Designing a nanobody against an Oceanithermus glutaredoxin domain

A glycine sits just past the end of a helix in the target, a glutaredoxin domain-containing protein from Oceanithermus. With no side chain, it leaves its backbone open to a partner, here a nanobody of 115 residues. All structures and outcomes below are computed, not measured.

Target sequence: MNPPEVVLLTAPGCRRSERVRRAFKRAGLPFRELPLDDPEGARIAAEHRILASPGILVCGQPVGVFELFPECRFDPARLAARLKEVAPC

Starting nanobody: EVQLVESGGGLVQAGESLRLSCAASGSISSGYTAGWYRQPPGKQREGVAAIYILDVTFYAESVKGRFAISKANAKNTVYLQMNSLRPEDTAVYYCKVYHQGSTYWGQGTQVTVSS

Backbone model:
């Protein structure tokens, strides 16, 4: 069994990337961080038309930052719902 | 830093049940993802069950309907209830926890299911 993969596409020095990273860590959410200046990160961003950092993908499907952070606050229930929708992946 | 200790393994007969426990010690909050992995004799370690935020659970196809993962946050303990055990469930079972950006593994507990 492979647990669902969460990917966080980040930019160096980006405050929003840092806030999402911190929220995911506090929630105990495993994620793979992939900088946008890395060739794989750039390719994924181009494929999914992700134009700004951070980008979030759950099982390879993009999820908007505002979807998970309504009013700039992490809502774990929204992530839990998305995990249930896309699993198994 | 978090340390994990598994317990509850042993020798049982096919069809019986066991409950594995994984006690977490150290500085740990309720914000963690946990999982159970197993390594059968001569095989690679494989994922068995995982519990994510808000108790979203995932299971290997081979254990669905027989195994149940849960956690007791007040005790910082993760459980694996294993029902209807089969000889092919024989393995060393490992607990894994993601907490605050770090991954922790337990030492493993042996489960042996005889026919």
């Amino acid at each position: 069994m492979n647990p669902p993969e969460v990917v966080l596409l980040t930019a160096p020095g980006c405050r929003r990337s840092e806030r999402v990273r911190r929220a995911f860590k506090r929630a105990g959410l495993p994620f793979r961080e992939l900088p946008l200046d890395d060739p794989e990160g750039a390719r994924i961003a181009a494929e999914h038309r992700i134009l700004a950092s951070p980008g979030i993908l759950v099982c390879g499907q993009p999820v908007g930052v505002f979807e998970l952070f309504p009013e700039c606050r992490f809502d774990p229930a929204r992530l839990a719902a998305r995990l249930k929708e896309v699993a198994p992946c | 830093e978090v340390q994990l200790v598994e317990s509850g393994g042993g020798l049982v007969q096919a069809g019986e049940s066991l409950r594995l426990s994984c006690a977490a010690s150290g500085s740990i909050s309720s914000g963690y993802t946990a999982g159970w992995y197993r390594q059968p004799p001569g095989k690679q370690r494989e994922g068995v069950a995982a519990i994510y935020i808000l108790d979203v659970t995932f299971y290997a196809e081979s254990v669905k309907g027989r195994f149940a993962i849960s956690k007791a946050n007040a005790k910082n303990t993760v459980y694996l209830q294993m029902n209807s055990l089969r000889p092919e469930d024989t393995a060393v079972y490992y607990c894994k926890v993601y907490h605050q950006g770090s991954t922790y593994w337990g030492q493993g507990t042996q489960v042996t299911v005889s026919s």

Numbering is sequential along each chain, not by an antibody scheme. The glycine is target G28, and the binder's G31 and T33, in CDR1, hydrogen-bond to its backbone. CDR2 lies across the target's P3, P4, L29 and P30 and the helix bearing P76 to K84, while CDR3 reaches P30. Every change is made in the binder, starting from the best design so far.

Trial 1. V to F at position 56, in CDR2, comes with Q to D at position 100, in CDR3. The valine rests on target A80 and K84, and the glutamine grazes target K25 and R26. The pair reads as a large loss for predicted binding. F56 keeps only K84, and D100 brushes only K25. Binder F58 gains target M1, but binder I53 leaves target A27 and A80, and binder T33 loses its main-chain bond to G28. The ring may be too bulky here, though neither change is tested alone.

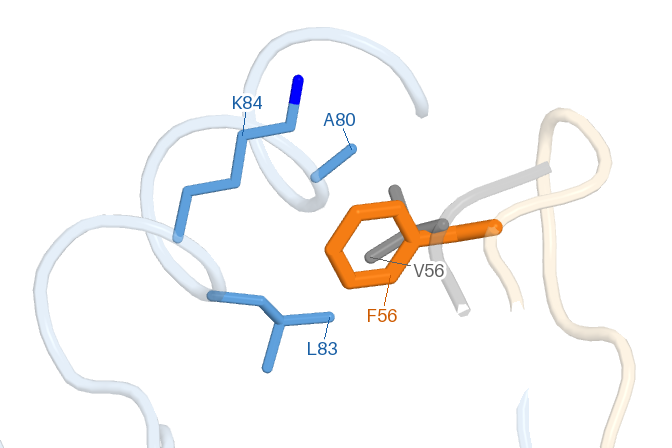
V to F at position 56 near target A80, L83 and K84, with the old side chain gray, the new one orange and the target's residues blue. Dashes in these pictures mark polar contacts in a single prediction; a bond that most other predictions lack is treated as absent in the text.

Trial 2. T to V at position 33 comes with Q to G at position 100. The threonine bonds to target G28 and lies against P30, while the glutamine skims target K25 and R26. The effect on predicted binding is strongly negative. No reliable complex emerges, so contacts cannot say whether the lost hydroxyl, a more flexible CDR3 or their combination is responsible.

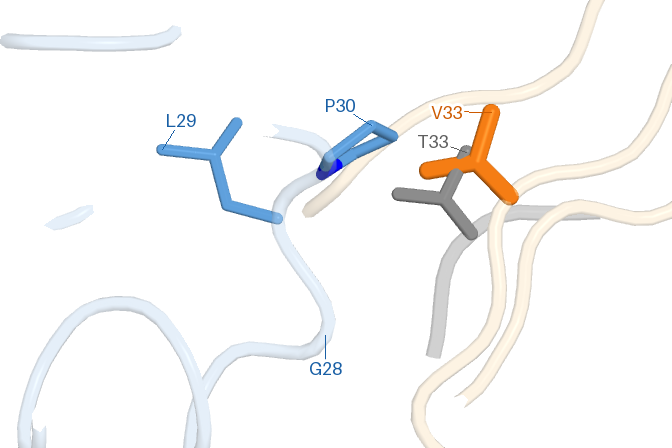
T to V at position 33, with target G28, L29 and P30.

Trial 3. The changes are Y to W at position 52, I to L at position 53 and Q to E at position 100. The tyrosine covers target P3, P4, L29, P30 and L83, the isoleucine meets A27, P76, L79 and A80, and the glutamine grazes K25 and R26. Predicted affinity registers as flat, so the starting design stays. W52 covers the same patch, L53 retains only P76 and L79, and E100 remains peripheral. Binder F58 gains target M1, while binder T33 loses its main-chain bond. The patch seems able to accommodate a larger aromatic ring.

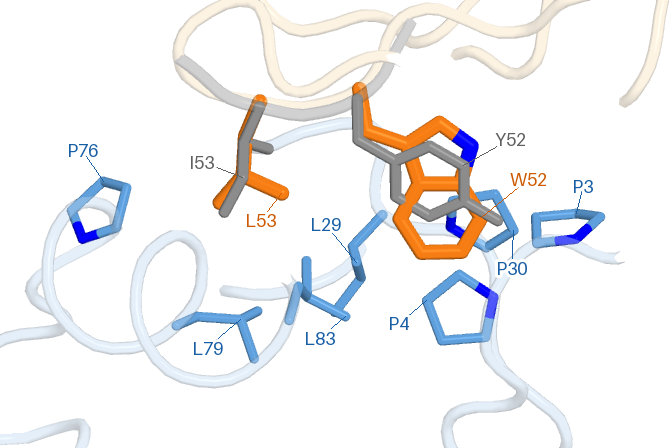
Y to W at position 52 and I to L at position 53, with target P3, P4, L29, P30, P76, L79 and L83.

Trial 4. Q to L at position 100 replaces the glutamine that brushes target K25 and R26. Predicted affinity stays about the same, and the change is not kept. Leucine settles against R26, probably along the arginine's hydrocarbon stem, while binder Y52 loses target P3. The gain and loss may offset each other.

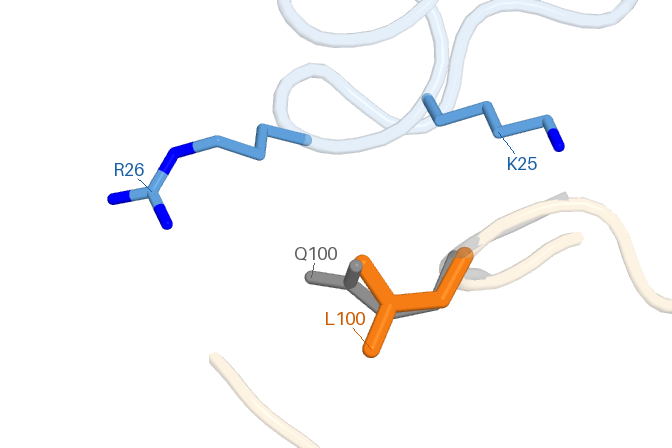
Q to L at position 100, with target K25 and R26.

Trial 5. T to V at position 33 joins Y to F at position 98 and G to P at position 101, the latter two in CDR3. The threonine bonds to target G28, it and the tyrosine touch P30, and the glycine skims K25. The target is expected to find this a much looser partner. No dependable binding pose is found. The variant loses hydroxyls and restricts the CDR3 backbone at once, so the cause is unresolved.

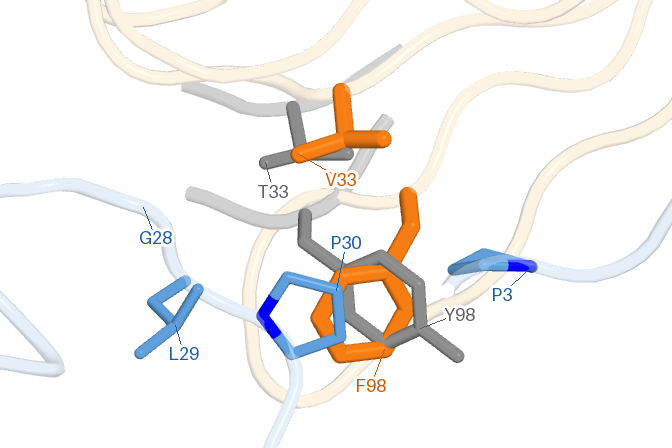
Y to F at position 98 and T to V at position 33, with target P3, G28, L29 and P30.

Trial 6. F to L at position 58 replaces a CDR2 ring that lies on target P4 and A87. The modelled association deteriorates sharply. Leucine touches target M1, P3 and P4 but not A87, and binder Y52 loses target L29. Hydrophobicity alone appears insufficient: the flat ring probably bridges the target's two ends and supports the neighbouring tyrosine.

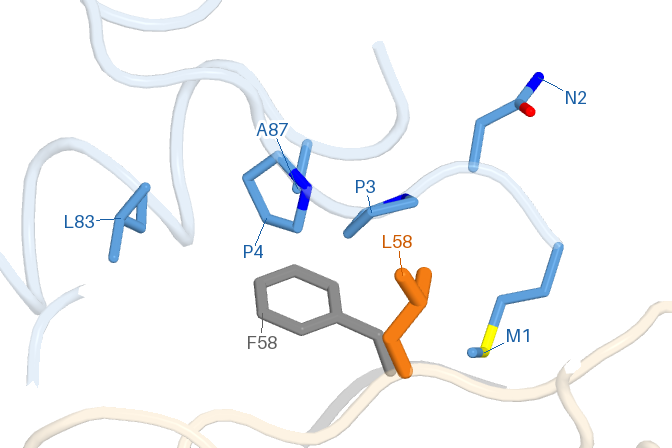
F to L at position 58, with target M1, N2, P3, P4, L83 and A87.

Trial 7. T to L at position 33 comes with G to L at position 101. The threonine sits on target G28 and P30, and the glycine just reaches target K25. Together they amount to a heavy loss for predicted binding. The complex cannot be placed with confidence. Both changes add bulk, which could crowd the approach to the target, but neither can be singled out.

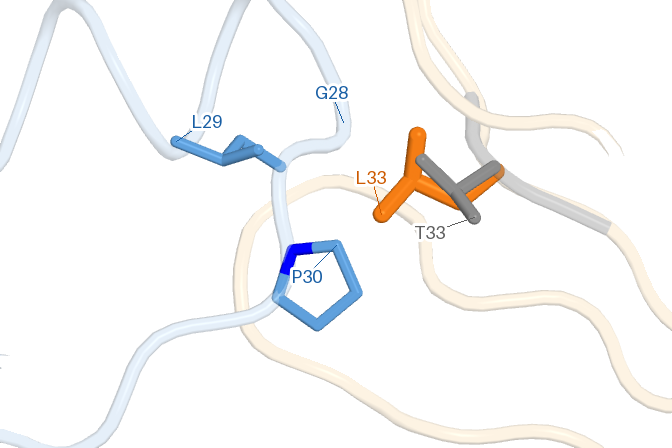
T to L at position 33, laid onto the earlier design's pose, with target G28, L29 and P30.

Trial 8. Y to D at position 59 replaces a CDR2 tyrosine that only grazes target M1. The effect on predicted binding is positive, and this becomes the best design so far. Aspartate is just as marginal against M1, while binder F58 gains target P3 and binder Y52 loses P4. A small resettling of CDR2 is possible, but the contacts do not explain the gain.

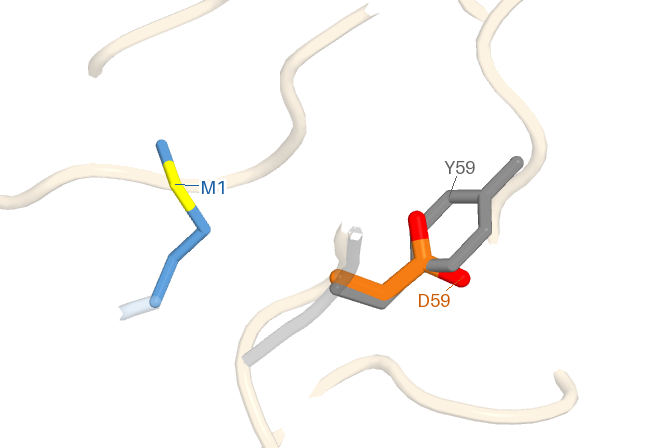
Y to D at position 59, with target M1.

Trial 9. Y to W at position 32, in CDR1, comes with Y to H at position 98. The first tyrosine brushes target A27 and G28, and the second now lies on G28, L29 and P30. Predicted affinity registers a rise, and both changes are carried forward alongside D59. W32 stays marginal, and H98 keeps L29 and P30. Binder S30 now rests on target R26, binder G31 makes a main-chain bond to R26, and binder F58 gains target L83. Binder T33 gives up P30 and its main-chain bond to G28, and binder I53 leaves target A27. CDR1 seems to find a better seat toward R26, though neither change can take sole credit.

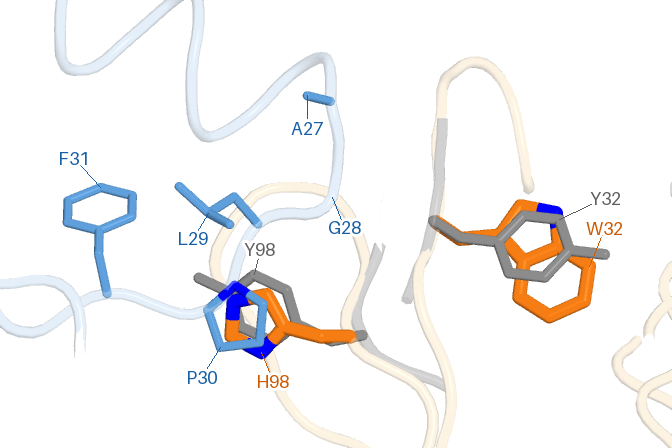
Y to H at position 98 and Y to W at position 32, with target A27, G28, L29, P30 and F31.

Trial 10. T to N at position 33 replaces the threonine, which still touches target G28 and hydrogen-bonds to its backbone. Predicted affinity goes down steeply, and no trustworthy pose remains. Asparagine can also form hydrogen bonds, so that ability is apparently not enough. It is longer and lacks threonine's branch at the beta carbon, which suggests that shape matters.

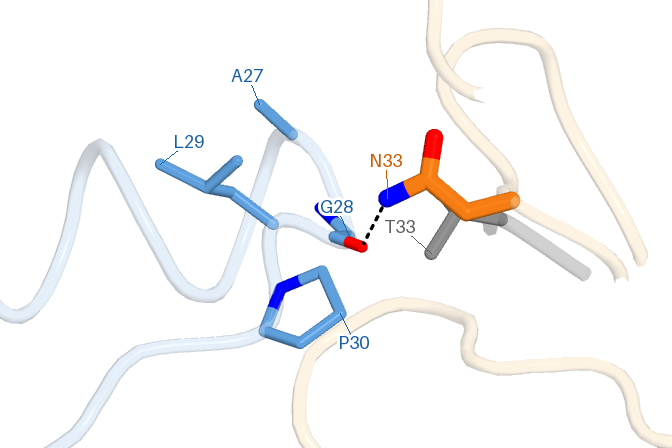
T to N at position 33, with target A27, G28, L29 and P30.

Trial 11. L to N at position 54 replaces a CDR2 leucine lying on target P76, A77 and A80. The target is predicted to find this a far looser partner. The modelled complex becomes uncertain, leaving no new contacts to inspect. Leucine suits this nonpolar helix surface, but the result does not establish why asparagine fares so poorly.

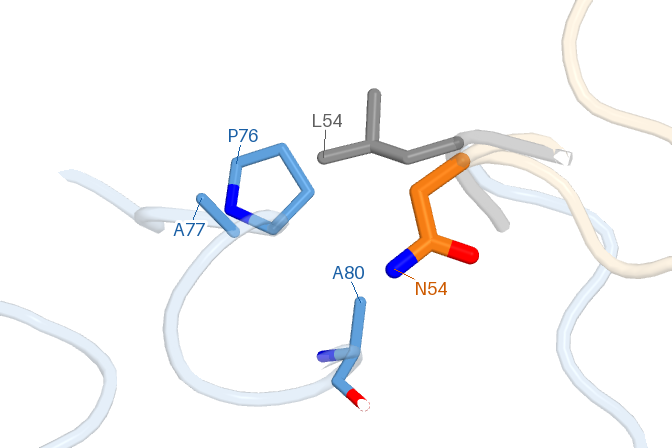
L to N at position 54, laid onto the earlier design's pose, with target P76, A77 and A80.

Trial 12. T to V at position 33 is now made alone, removing the hydroxyl beside target G28. The modelled association seems to hold, and the threonine stays. Valine forms no hydrogen bond but fits against target G28 and P30, while binder S30 loses target R26. Valine shares threonine's size and branching, so shape probably counts for more than the hydroxyl. Trials 2 and 5 may therefore reflect their other changes, or the earlier design on which they were built.

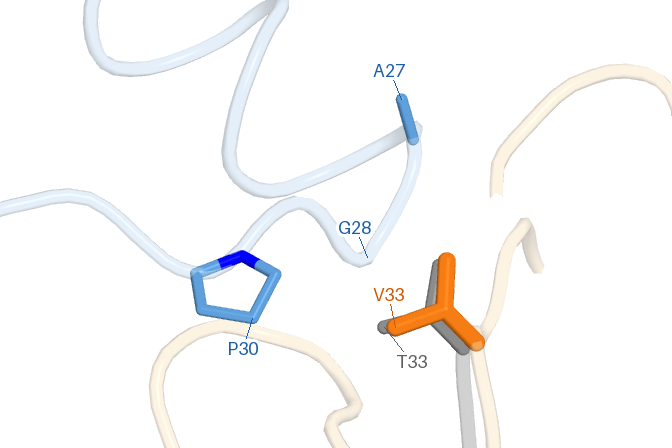
T to V at position 33, with target A27, G28 and P30.

Trial 13. Q to L at position 100 is made in the newer background, where the glutamine still skims target K25 and R26. It is a non-event for predicted binding and is not kept. L100 rests on R26 and forms a main-chain bond with K25, while binder I53 gains target A27 and binder A60 gains target M1. Added contacts at the rim need not bring a predicted benefit.

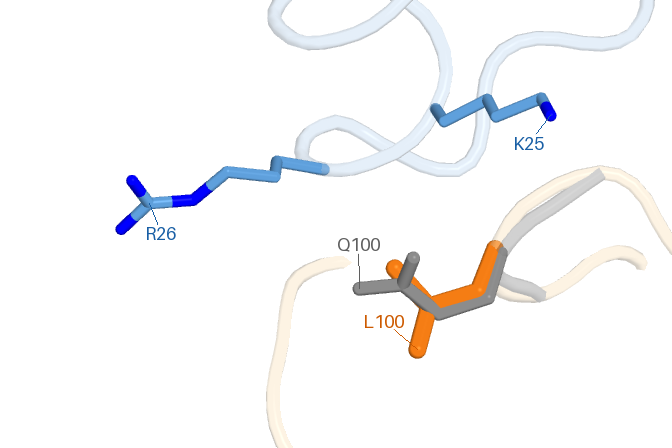
Q to L at position 100, with target K25 and R26.

Trial 14. The changes are G to Q at position 31, A to G at position 50 and L to P at position 54. The glycine bonds to the backbone of target R26, the alanine grazes M1 and P3, and the leucine covers P76, A77 and A80. The effect on predicted binding is severely negative. Q31 touches A27 without the R26 bond, G50 has no lasting contact, and P54 only brushes P76 and A80. Binder Y52 regains target P4, but the binder's S30, I53 and V56 lose target R26, L83 and K84, respectively. Both CDR1 and CDR2 seem to loosen, with the blame impossible to divide.

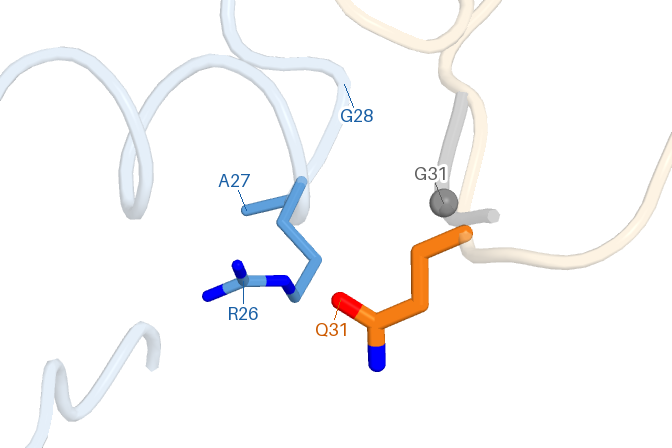
G to Q at position 31, with target R26, A27 and G28.

Trial 15. Y to S at position 52 joins I to L at position 53 and F to Y at position 58. The tyrosine lies on target P3, L29 and P30, the isoleucine on P76, L79, A80 and L83, and the phenylalanine on M1, P3, P4, L83 and A87. Predicted affinity registers a large drop, with no credible pose. Serine is a plausible cause, since it cannot fill the space of a ring and L53 is tolerated in trial 3. The new hydroxyl at position 58 could also contribute.

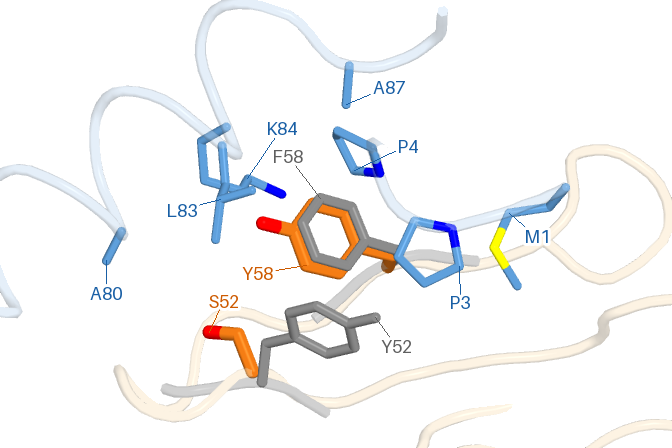
F to Y at position 58 and Y to S at position 52, laid onto the earlier design's pose, with target M1, P3, P4, A80, L83, K84 and A87.

Trial 16. L to D at position 54 replaces the leucine on target P76, A77 and A80. Predicted affinity stays roughly the same, and the leucine is retained. Aspartate touches only A77, while binder I53 gains target L29 and binder F58 gains target K84, perhaps in compensation. Polarity alone thus cannot account for trial 11, and the contacts leave the gap between aspartate and asparagine unexplained.

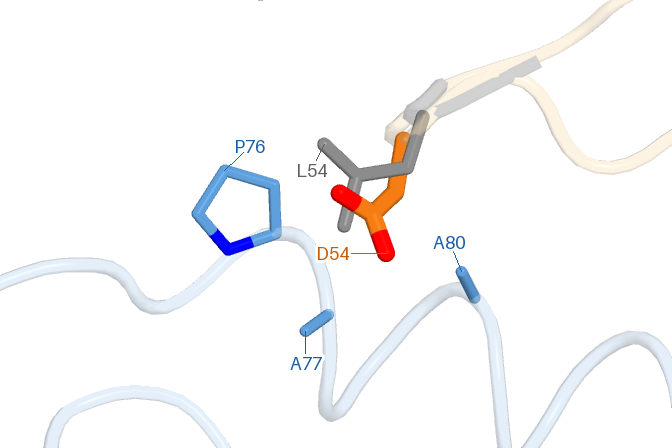
L to D at position 54, with target P76, A77 and A80.

Trial 17. L to V at position 54 joins D to Y at position 59 and Q to E at position 100. The leucine covers target P76, A77 and A80, the aspartate grazes M1, and the glutamine skims K25 and R26. The target is expected to find this a tighter partner, and all three changes are kept. V54 holds P76 and A80, and binder I53 gains target A27 and L29. Y59 and E100 remain marginal. The shorter valine may let I53 settle deeper, and glutamate may complement the positive K25 and R26, but neither effect is isolated.

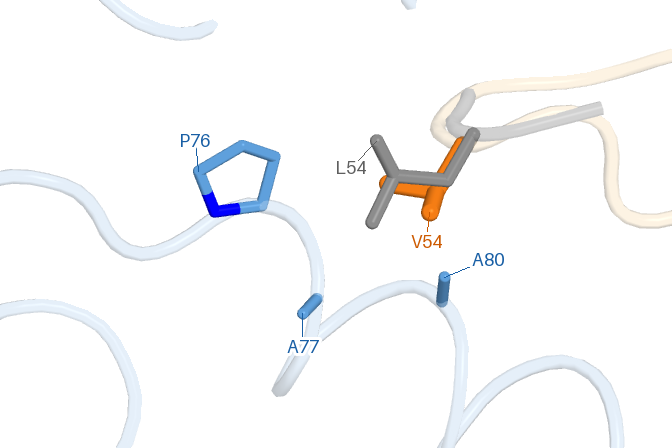
L to V at position 54, with target P76, A77 and A80.

The design from trial 17 is the best overall, with a confidently modelled interface and far better predicted binding than the start. It carries W32, V54, H98 and E100, while position 59 has returned to tyrosine.

Final nanobody: EVQLVESGGGLVQAGESLRLSCAASGSISSGWTAGWYRQPPGKQREGVAAIYIVDVTFYAESVKGRFAISKANAKNTVYLQMNSLRPEDTAVYYCKVHHEGSTYWGQGTQVTVSS

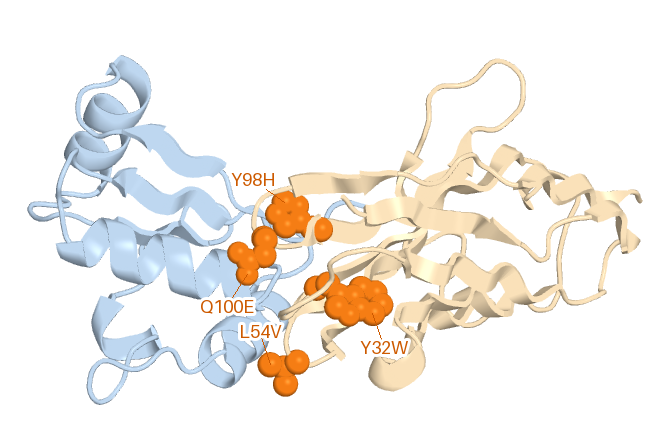
The whole final complex, with the target pale blue, the binder pale orange and the side chains that differ from the start as orange spheres.

The predictions favor a binder that combines nonpolar packing from CDR2 with backbone recognition from CDR1. In CDR2, they favor an aromatic ring at position 52 over target P3, L29 and P30, and phenylalanine at 58 spanning the target's N-terminus, L83 and A87. Isoleucine at 53 and valines at 54 and 56 suit the target helix around A80, although 54 also tolerates leucine or aspartate.

In CDR1, they favor keeping glycine at 31, bonded to target R26, and a small beta-branched residue at 33, against target G28. W32 and H98 are supported as a pair. Positions 59 and 100 lie at the rim and accept varied side chains.

The clearest things to avoid, by these predictions, are asparagine at 33 or 54 and leucine at 58. Added bulk at 31, 33 or 56, serine at 52, proline at 54 and replacement of the binder's G101 are also suspect, but each appears only alongside other changes.